# Mutating an antibody Fv against an acyl-CoA thioesterase

The target is an acyl-CoA thioesterase from an Acidobacteriaceae bacterium.

Target sequence: MKARANNSPKQMPRRERFRFETRIRFIDTDASGRIHYTAMFRYFESAEIEFMRTLGISYSGGGDYAFPRVHVDCDFMLAIKHDDLVEIEVSLRKLGRSSMRLEFQTYMGDALAAKGAVVIVCMDRRTGRPLTIPEELRSKLSSALSNSEA

Starting Fv, numbered sequentially along each chain: VH: EVQLVESGGALVQPGRSLRLSCAASGFIFMYYRMHWVRQAPGKGLEWVSGITGQLGVTGYADSVKGRFTISRDNAKNSLYLQVNSLRAEDTALYYCVKRDPYDDDDDDRDYNNSYWGQGTLVTVSS VL: DIVMTQFPLSLPVTPGEPASISCRSSQSLLNDGGNNFLDWYLQKPGQSPQLLIYLASKRASGVPDRFSGSGSGTDFTLKISRVEAEDVGVYYCMQSSKGYTFGQGTRLEIK

A model of the two together, with the target as the first chain:
Amino acid sequence: MKARANNSPKQMPRRERFRFETRIRFIDTDASGRIHYTAMFRYFESAEIEFMRTLGISYSGGGDYAFPRVHVDCDFMLAIKHDDLVEIEVSLRKLGRSSMRLEFQTYMGDALAAKGAVVIVCMDRRTGRPLTIPEELRSKLSSALSNSEA
Amino acid sequence: EVQLVESGGALVQPGRSLRLSCAASGFIFMYYRMHWVRQAPGKGLEWVSGITGQLGVTGYADSVKGRFTISRDNAKNSLYLQVNSLRAEDTALYYCVKRDPYDDDDDDRDYNNSYWGQGTLVTVSS
Amino acid sequence: DIVMTQFPLSLPVTPGEPASISCRSSQSLLNDGGNNFLDWYLQKPGQSPQLLIYLASKRASGVPDRFSGSGSGTDFTLKISRVEAEDVGVYYCMQSSKGYTFGQGTRLEIK
């Protein structure tokens, strides 16, 4: 008998996860010609924005909510240089009451070159207190939740 | 569920041209680089060409540079190989290949990172 | 240009016995991140190649535990702990460090 998983939210299969392809710009490199270690976060942000756009989500600043980043990290496995072609996979790994965790894997060809994460919290703009992610936004995010049990 | 179906192979005379096609399904085609790999009868595997998903950056084996052109149409989920100035040594079964980046996740439940079609046969003889 | 060399080119094996196939590259396949960019493929008769091992030692999804890969740098080995009839075919190593290059293949036959 096939399991009755039809009532559960569908998880995003790995082969359907969002990918963002770009080249490393000269302005983002340091004197050695490698990507400046902080610049990877700007590439993560570009990939995140386009990922959210595919879900119909915009971080417009007109509402009562703020979405500050409260954690960022990146491990570098390979040297990334000016004009290297990279692909950044974006996955939504956790979706909590007021927070979400996005993970990023940057590939050069077949090779993982960098791996990182960003945690975003939904906050009341006036009070600075965490708020429950609005249901409309949660519904869109849930459709993209990756099958991670971390 | 990843499916790759090649077509367009034929028996042709030297100097002629063909256009090989590969119809892809079961994944978001534009996110993945694609490749052509060929196998001459009774011989081993030879990578021919590759193309990236979004920017369309191409690469070619030295044996086919200047004669073969890889392309893709992401709206049609299709990969192409234009094979010009065909020679007897181009006789081969041509495979369409989806190759994923290596995953450093230790989870055994990750999907296979290399998927191959059934191939389309190009025979070049006079 | 990385050259991949396999030994042996032909390997007759009795079912239930172990098998070992060697692959040597002309250049190191070990990248700065500590990974060896070497795959093993099996092409069964009349079928397309299938991935067995990636990054020299990791089994692809669905590949039985009797297959294992080892080695680093320029020398790599595929082992089959107990050969079964379904393992018949041609085994290829492939480097993915600089483009893609396949070895000549090793034909495994039941004897």

Every structure and binding outcome described here is a computational prediction, not a measurement.

## VH G53R/D100A

VH G53R/D100A gives a large predicted loss against the starting design, our initial reference. Originally, VH G53 in CDR-H2 only grazes target E21, and VH D100 in CDR-H3 only grazes target D110. The mutant cannot be placed reliably on the target. Arginine may be too bulky for the glycine site, or the aspartate may support its loop, but the pair cannot separate these possibilities.

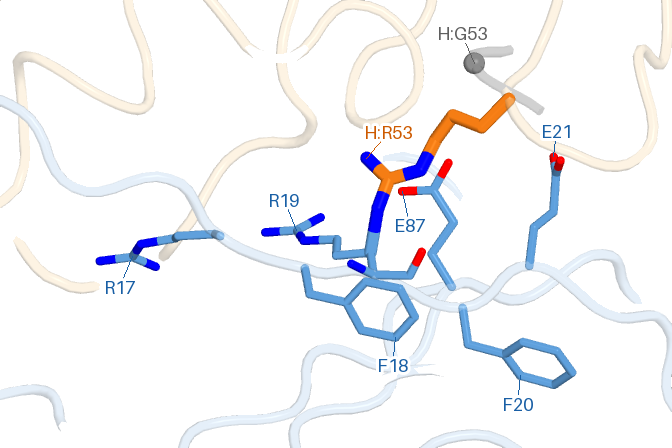
VH G53R near target R19, E21 and E87, with the old side chain gray, the new one orange and target residues blue. Each close-up shows one of several predicted models, with close polar atoms joined by dashes; only those that persist from model to model count as bonds in the text.

## VH G26R/D103R

This mutant brings a predicted gain and becomes the reference. VH G26 in CDR-H1 had a backbone hydrogen bond to target R15, whereas the arginine makes no stable contact. In CDR-H3, VH D103R trades a salt bridge with target R14 for packing and a salt bridge with target E89, despite the nearby positive charges of target R17 and R19.

The pose shifts: VH Y32 moves from target R15 toward E16, and the VH Y31 backbone bonds to target R19. The new ion pair may help, though neither mutation is tested alone.

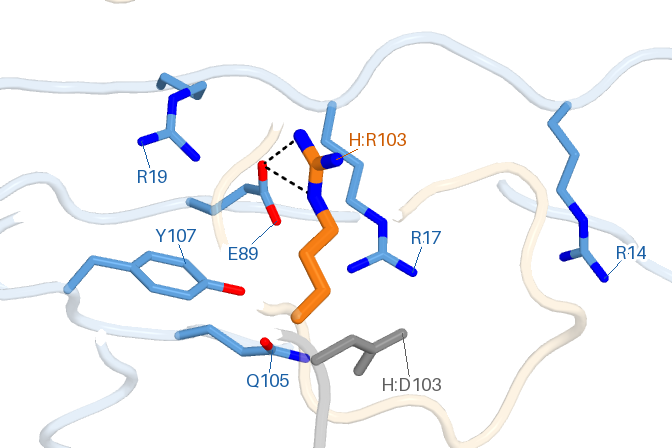
VH D103R with target R14, R17, R19 and E89.

## VH D104I

A further predicted gain follows from VH D104I, which joins the reference. The CDR-H3 aspartate had a backbone hydrogen bond to target Q105, a contact with L112 and a salt bridge to K115. Isoleucine has no lasting target contact, so local interactions do not explain the result.

The benefit may come from the accompanying shift in pose. VH D100 now pairs with target R19 and VL F37 rests against target D110, although the VH Y31 backbone bond and some packing by VH P101 and R103 disappear.

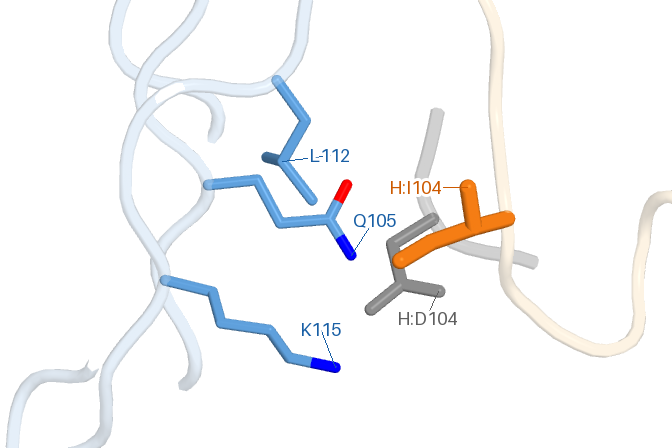
VH D104I with target Q105, L112 and K115.

## VH Y31L with VL G33F

Together, VH Y31L and VL G33F cause a large predicted loss. In the reference, VH Y31 of CDR-H1 lies across target R17, F18 and R19, while VL G33 of CDR-L1 just brushes target M77 and L78. No dependable binding orientation emerges for the mutant. Leucine may cover less than the flat ring did, or phenylalanine may crowd the target loop.

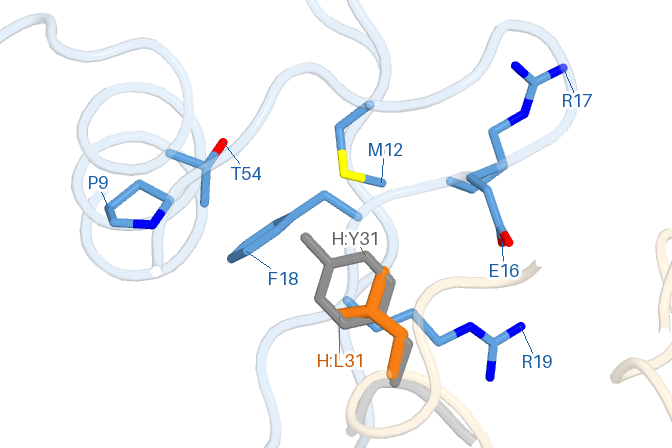
VH Y31L with target R17, F18 and R19.

## VH D100G

The outcome for VH D100G is a predicted loss. The aspartate forms a salt bridge with target R19, while glycine keeps only marginal contact with target D110, and the pose shifts. Losing the charge partner is a likely cause, and glycine may also loosen CDR-H3.

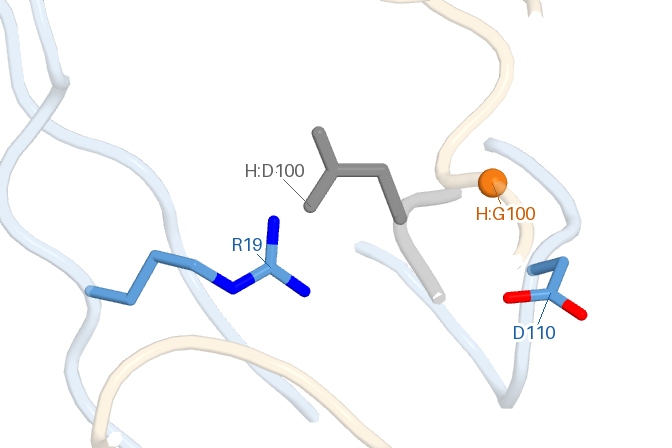
VH D100G with target R19 and D110.

## VH G53Y

VH G53Y produces a large predicted loss. Where glycine hardly reached target E21, tyrosine lies against target R19, E21 and E87 and hydrogen-bonds to both glutamates. Its neighbour VH Q54, however, loses a hydrogen bond to the target R19 backbone.

Added contacts need not mean a better fit. Both mutants with a large residue here fare badly, suggesting that CDR-H2 needs glycine's small size or backbone freedom to sit against the target strand.

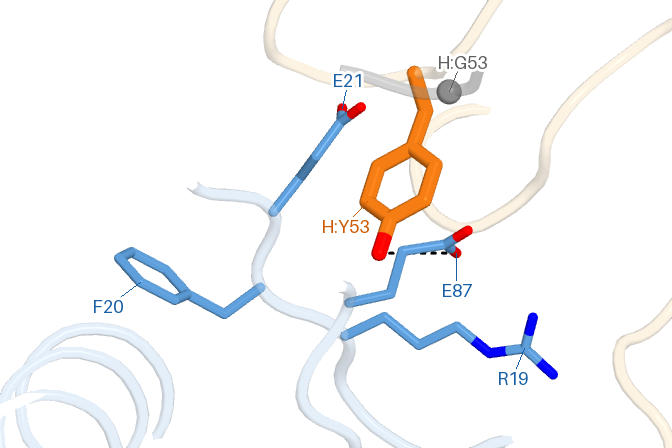
VH G53Y with target R19, F20, E21 and E87.

## VH R33E

Reversing a charge with VH R33E leads to a large predicted loss. In the reference, this CDR-H1 arginine touches target G109 and forms a salt bridge with target D110. The mutant's placement is uncertain, but glutamate would remove that bridge and probably repel target D110 and nearby E87.

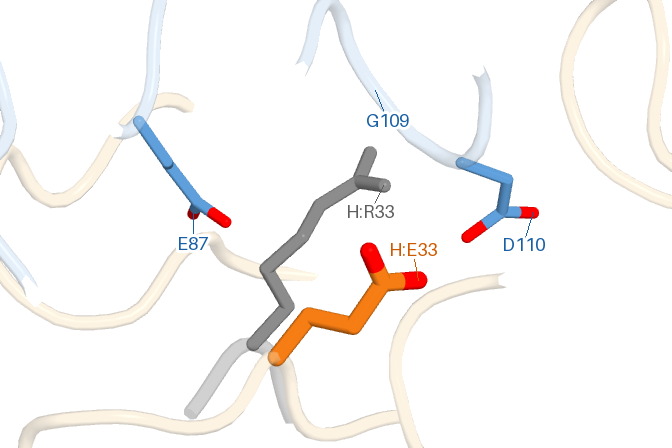
VH R33E laid onto the reference pose, with target E87, G109 and D110.

## VH I28K

With VH I28K, predicted binding is essentially unchanged, and the reference stays. Both residues at this CDR-H1 position contact target E16 and bond to it through their backbone, although the pose shifts. Lysine forms no salt bridge with the glutamate. Because the hydrogen bond uses the main chain, side-chain identity may matter little.

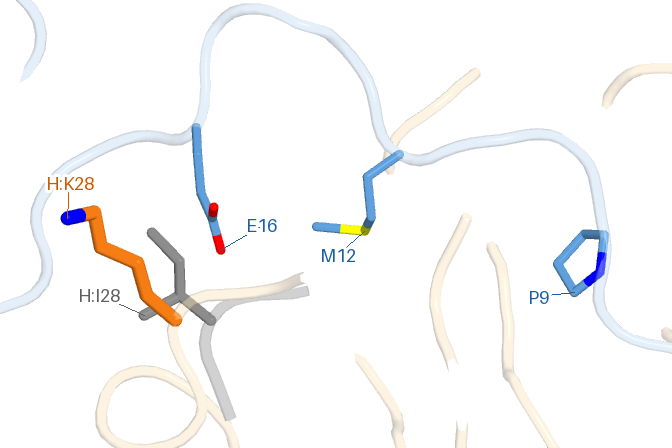
VH I28K with target P9, M12 and E16.

## VH L55A

Trimming CDR-H2 with VH L55A results in a large predicted loss. Leucine sits against target E21 and T22, and its backbone bonds to E21. The mutant yields no trustworthy complex. Alanine could in principle make the same backbone bond, so the larger side chain probably helps seat the loop.

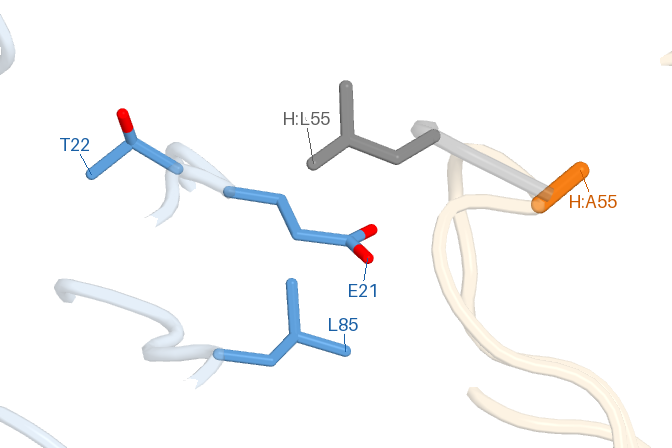
VH L55A laid onto the reference pose, with target E21, T22 and L85.

## VH Y102N with VL Y100I

A large predicted loss accompanies VH Y102N with VL Y100I. Both tyrosines engage target D110: VH Y102 in CDR-H3 through packing and a backbone-to-backbone hydrogen bond, and VL Y100 in CDR-L3 through another hydrogen bond. Asparagine only skims target Y107 and D110, and isoleucine makes no persistent contact. VL S96 gains a hydrogen bond to target D110, but this apparently cannot compensate. Either mutation, or both, could be responsible.

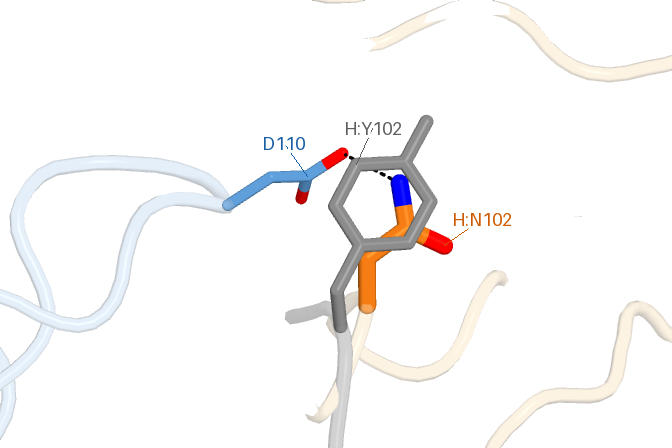
VH Y102N with target D110.

## VH P101L

VH P101L is neutral in the prediction and is not kept. The CDR-H3 proline touches target Y107 and D110, whereas leucine touches target Y107 and R19. As the pose shifts, VH R99 loses its salt bridge to target D110, while VH R33 bonds to the target G109 backbone and VH Y31 to target R19. These changes may roughly cancel.

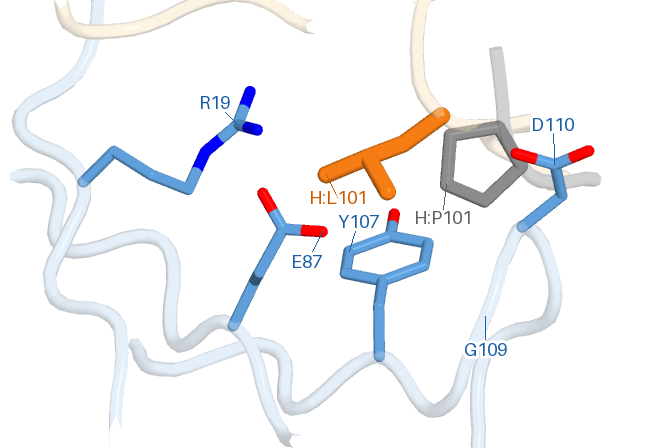
VH P101L with target R19, Y107 and D110.

## VL G33A

No appreciable predicted change comes from VL G33A, so the reference keeps glycine. The added methyl group turns a glancing approach to target M77 and L78 into real packing. That chemistry suits two hydrophobic residues, but the contact is perhaps too small to matter.

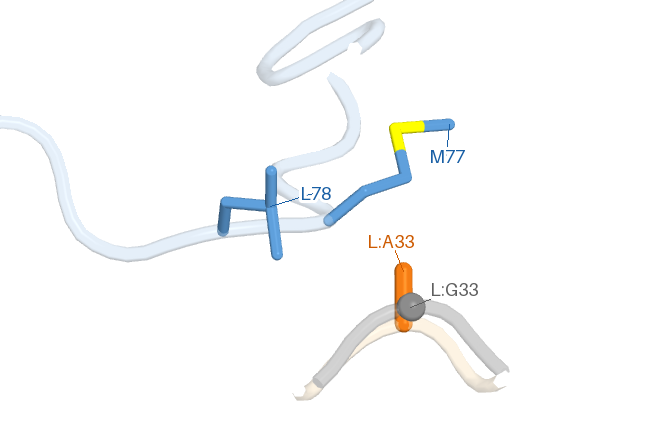
VL G33A with target M77 and L78.

## VL Y100W

Enlarging the ring with VL Y100W incurs a large predicted loss. Tyrosine's hydrogen bond to target D110 gives way to a faint contact. The pose shifts, breaking the salt bridges from VH R99 to target D110 and from VH D100 to target R19, although VH D108 gains one with target R17. Neither tryptophan nor the earlier isoleucine preserves the hydrogen bond, which suggests that a well-placed hydroxyl matters more than hydrophobic bulk.

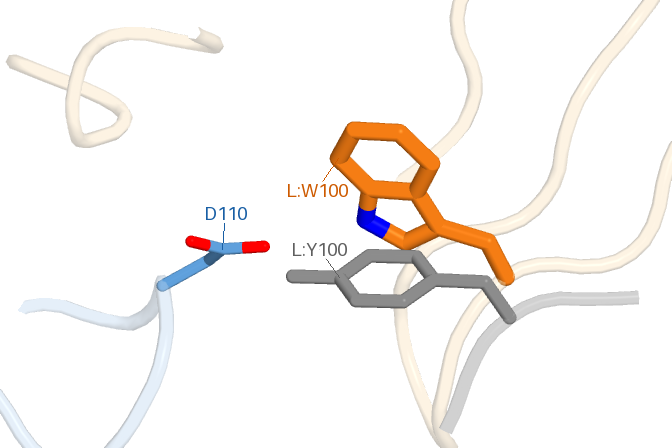
VL Y100W with target D110.

## VH D110T

Predicted binding holds about level with VH D110T, and the mutation is not carried forward. This CDR-H3 aspartate forms a salt bridge with target R15. Threonine makes only slight contact with target M12 and R14, and in the shifted pose VH L55 reaches target L85. The bridge seems dispensable, perhaps because an ion pair with a loop residue gains little over contact with water.

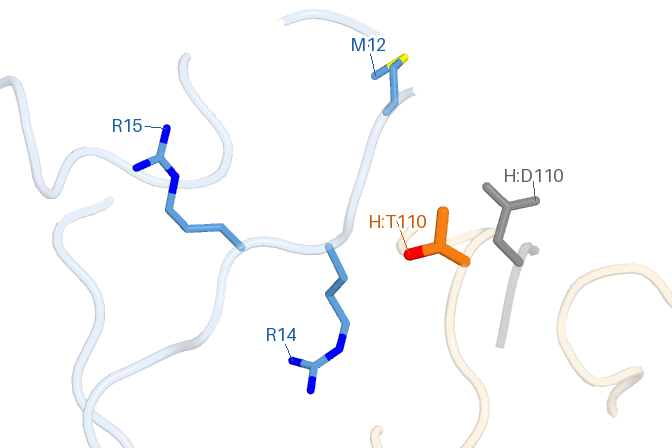
VH D110T with target M12, R14 and R15.

## VH Y31D/D106P

For VH Y31D/D106P, the result is a predicted loss. Aspartate at VH position 31 contacts target R19 and bonds to it through the backbone, but gives up tyrosine's coverage of target R17 and F18. VH position 106 in CDR-H3 has no stable target contact before or after, though proline could reshape the loop.

The pose shifts, VH D100 loses its bridge to target R19, and VH D105 approaches the like-charged target E103. Both mutants lacking VH Y31 lose ground, which fits a useful ring, but each carries a second mutation.

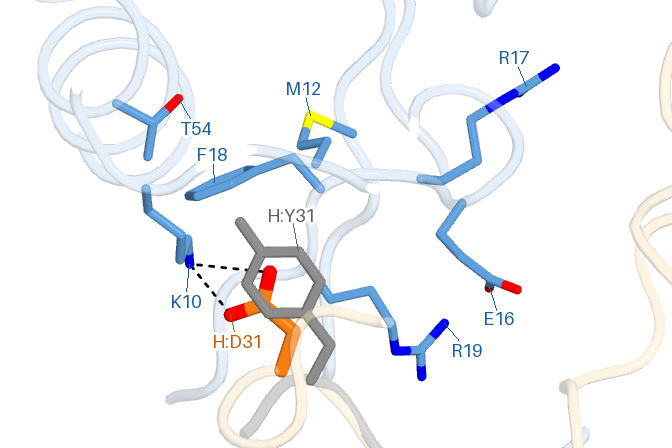
VH Y31D with target R17, F18 and R19.

## What the predictions favor for this target

The best design is the reference carrying VH G26R/D103R/D104I, a large predicted gain over the start with a confidently modelled interface.

Final Fv: VH: EVQLVESGGALVQPGRSLRLSCAASRFIFMYYRMHWVRQAPGKGLEWVSGITGQLGVTGYADSVKGRFTISRDNAKNSLYLQVNSLRAEDTALYYCVKRDPYRIDDDDRDYNNSYWGQGTLVTVSS VL: DIVMTQFPLSLPVTPGEPASISCRSSQSLLNDGGNNFLDWYLQKPGQSPQLLIYLASKRASGVPDRFSGSGSGTDFTLKISRVEAEDVGVYYCMQSSKGYTFGQGTRLEIK

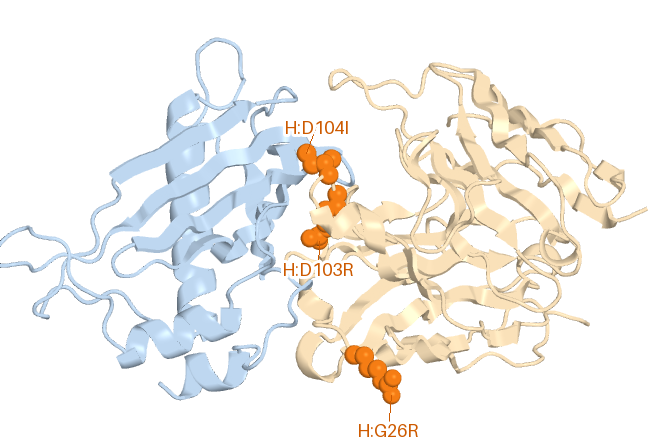
The final complex, with the target pale blue, the binder pale orange and side chains that differ from the start as orange spheres.

The predictions favor surrounding target D110 with positive charge and hydrogen-bond donors. The clearest needs are arginine at VH 33 and tyrosine at VL 100, with VH R99 and Y102 completing the site. Along the target strand from F18 to T22, they favor glycine at VH 53, leucine at VH 55, intact hydrogen bonds from VH Q54 and, less certainly, tyrosine at VH 31.

In CDR-H3, the preferred arrangement pairs VH D100 with target R19 and VH R103 with target E89, with isoleucine rather than aspartate at VH 104. VH 28, 101 and 110 and VL 33 each tolerate a substitution without predicted benefit. The changes to avoid are bulk at VH 53, negative charge at VH 33, truncation at VH 55 or 100, and loss of the VL Y100 hydroxyl.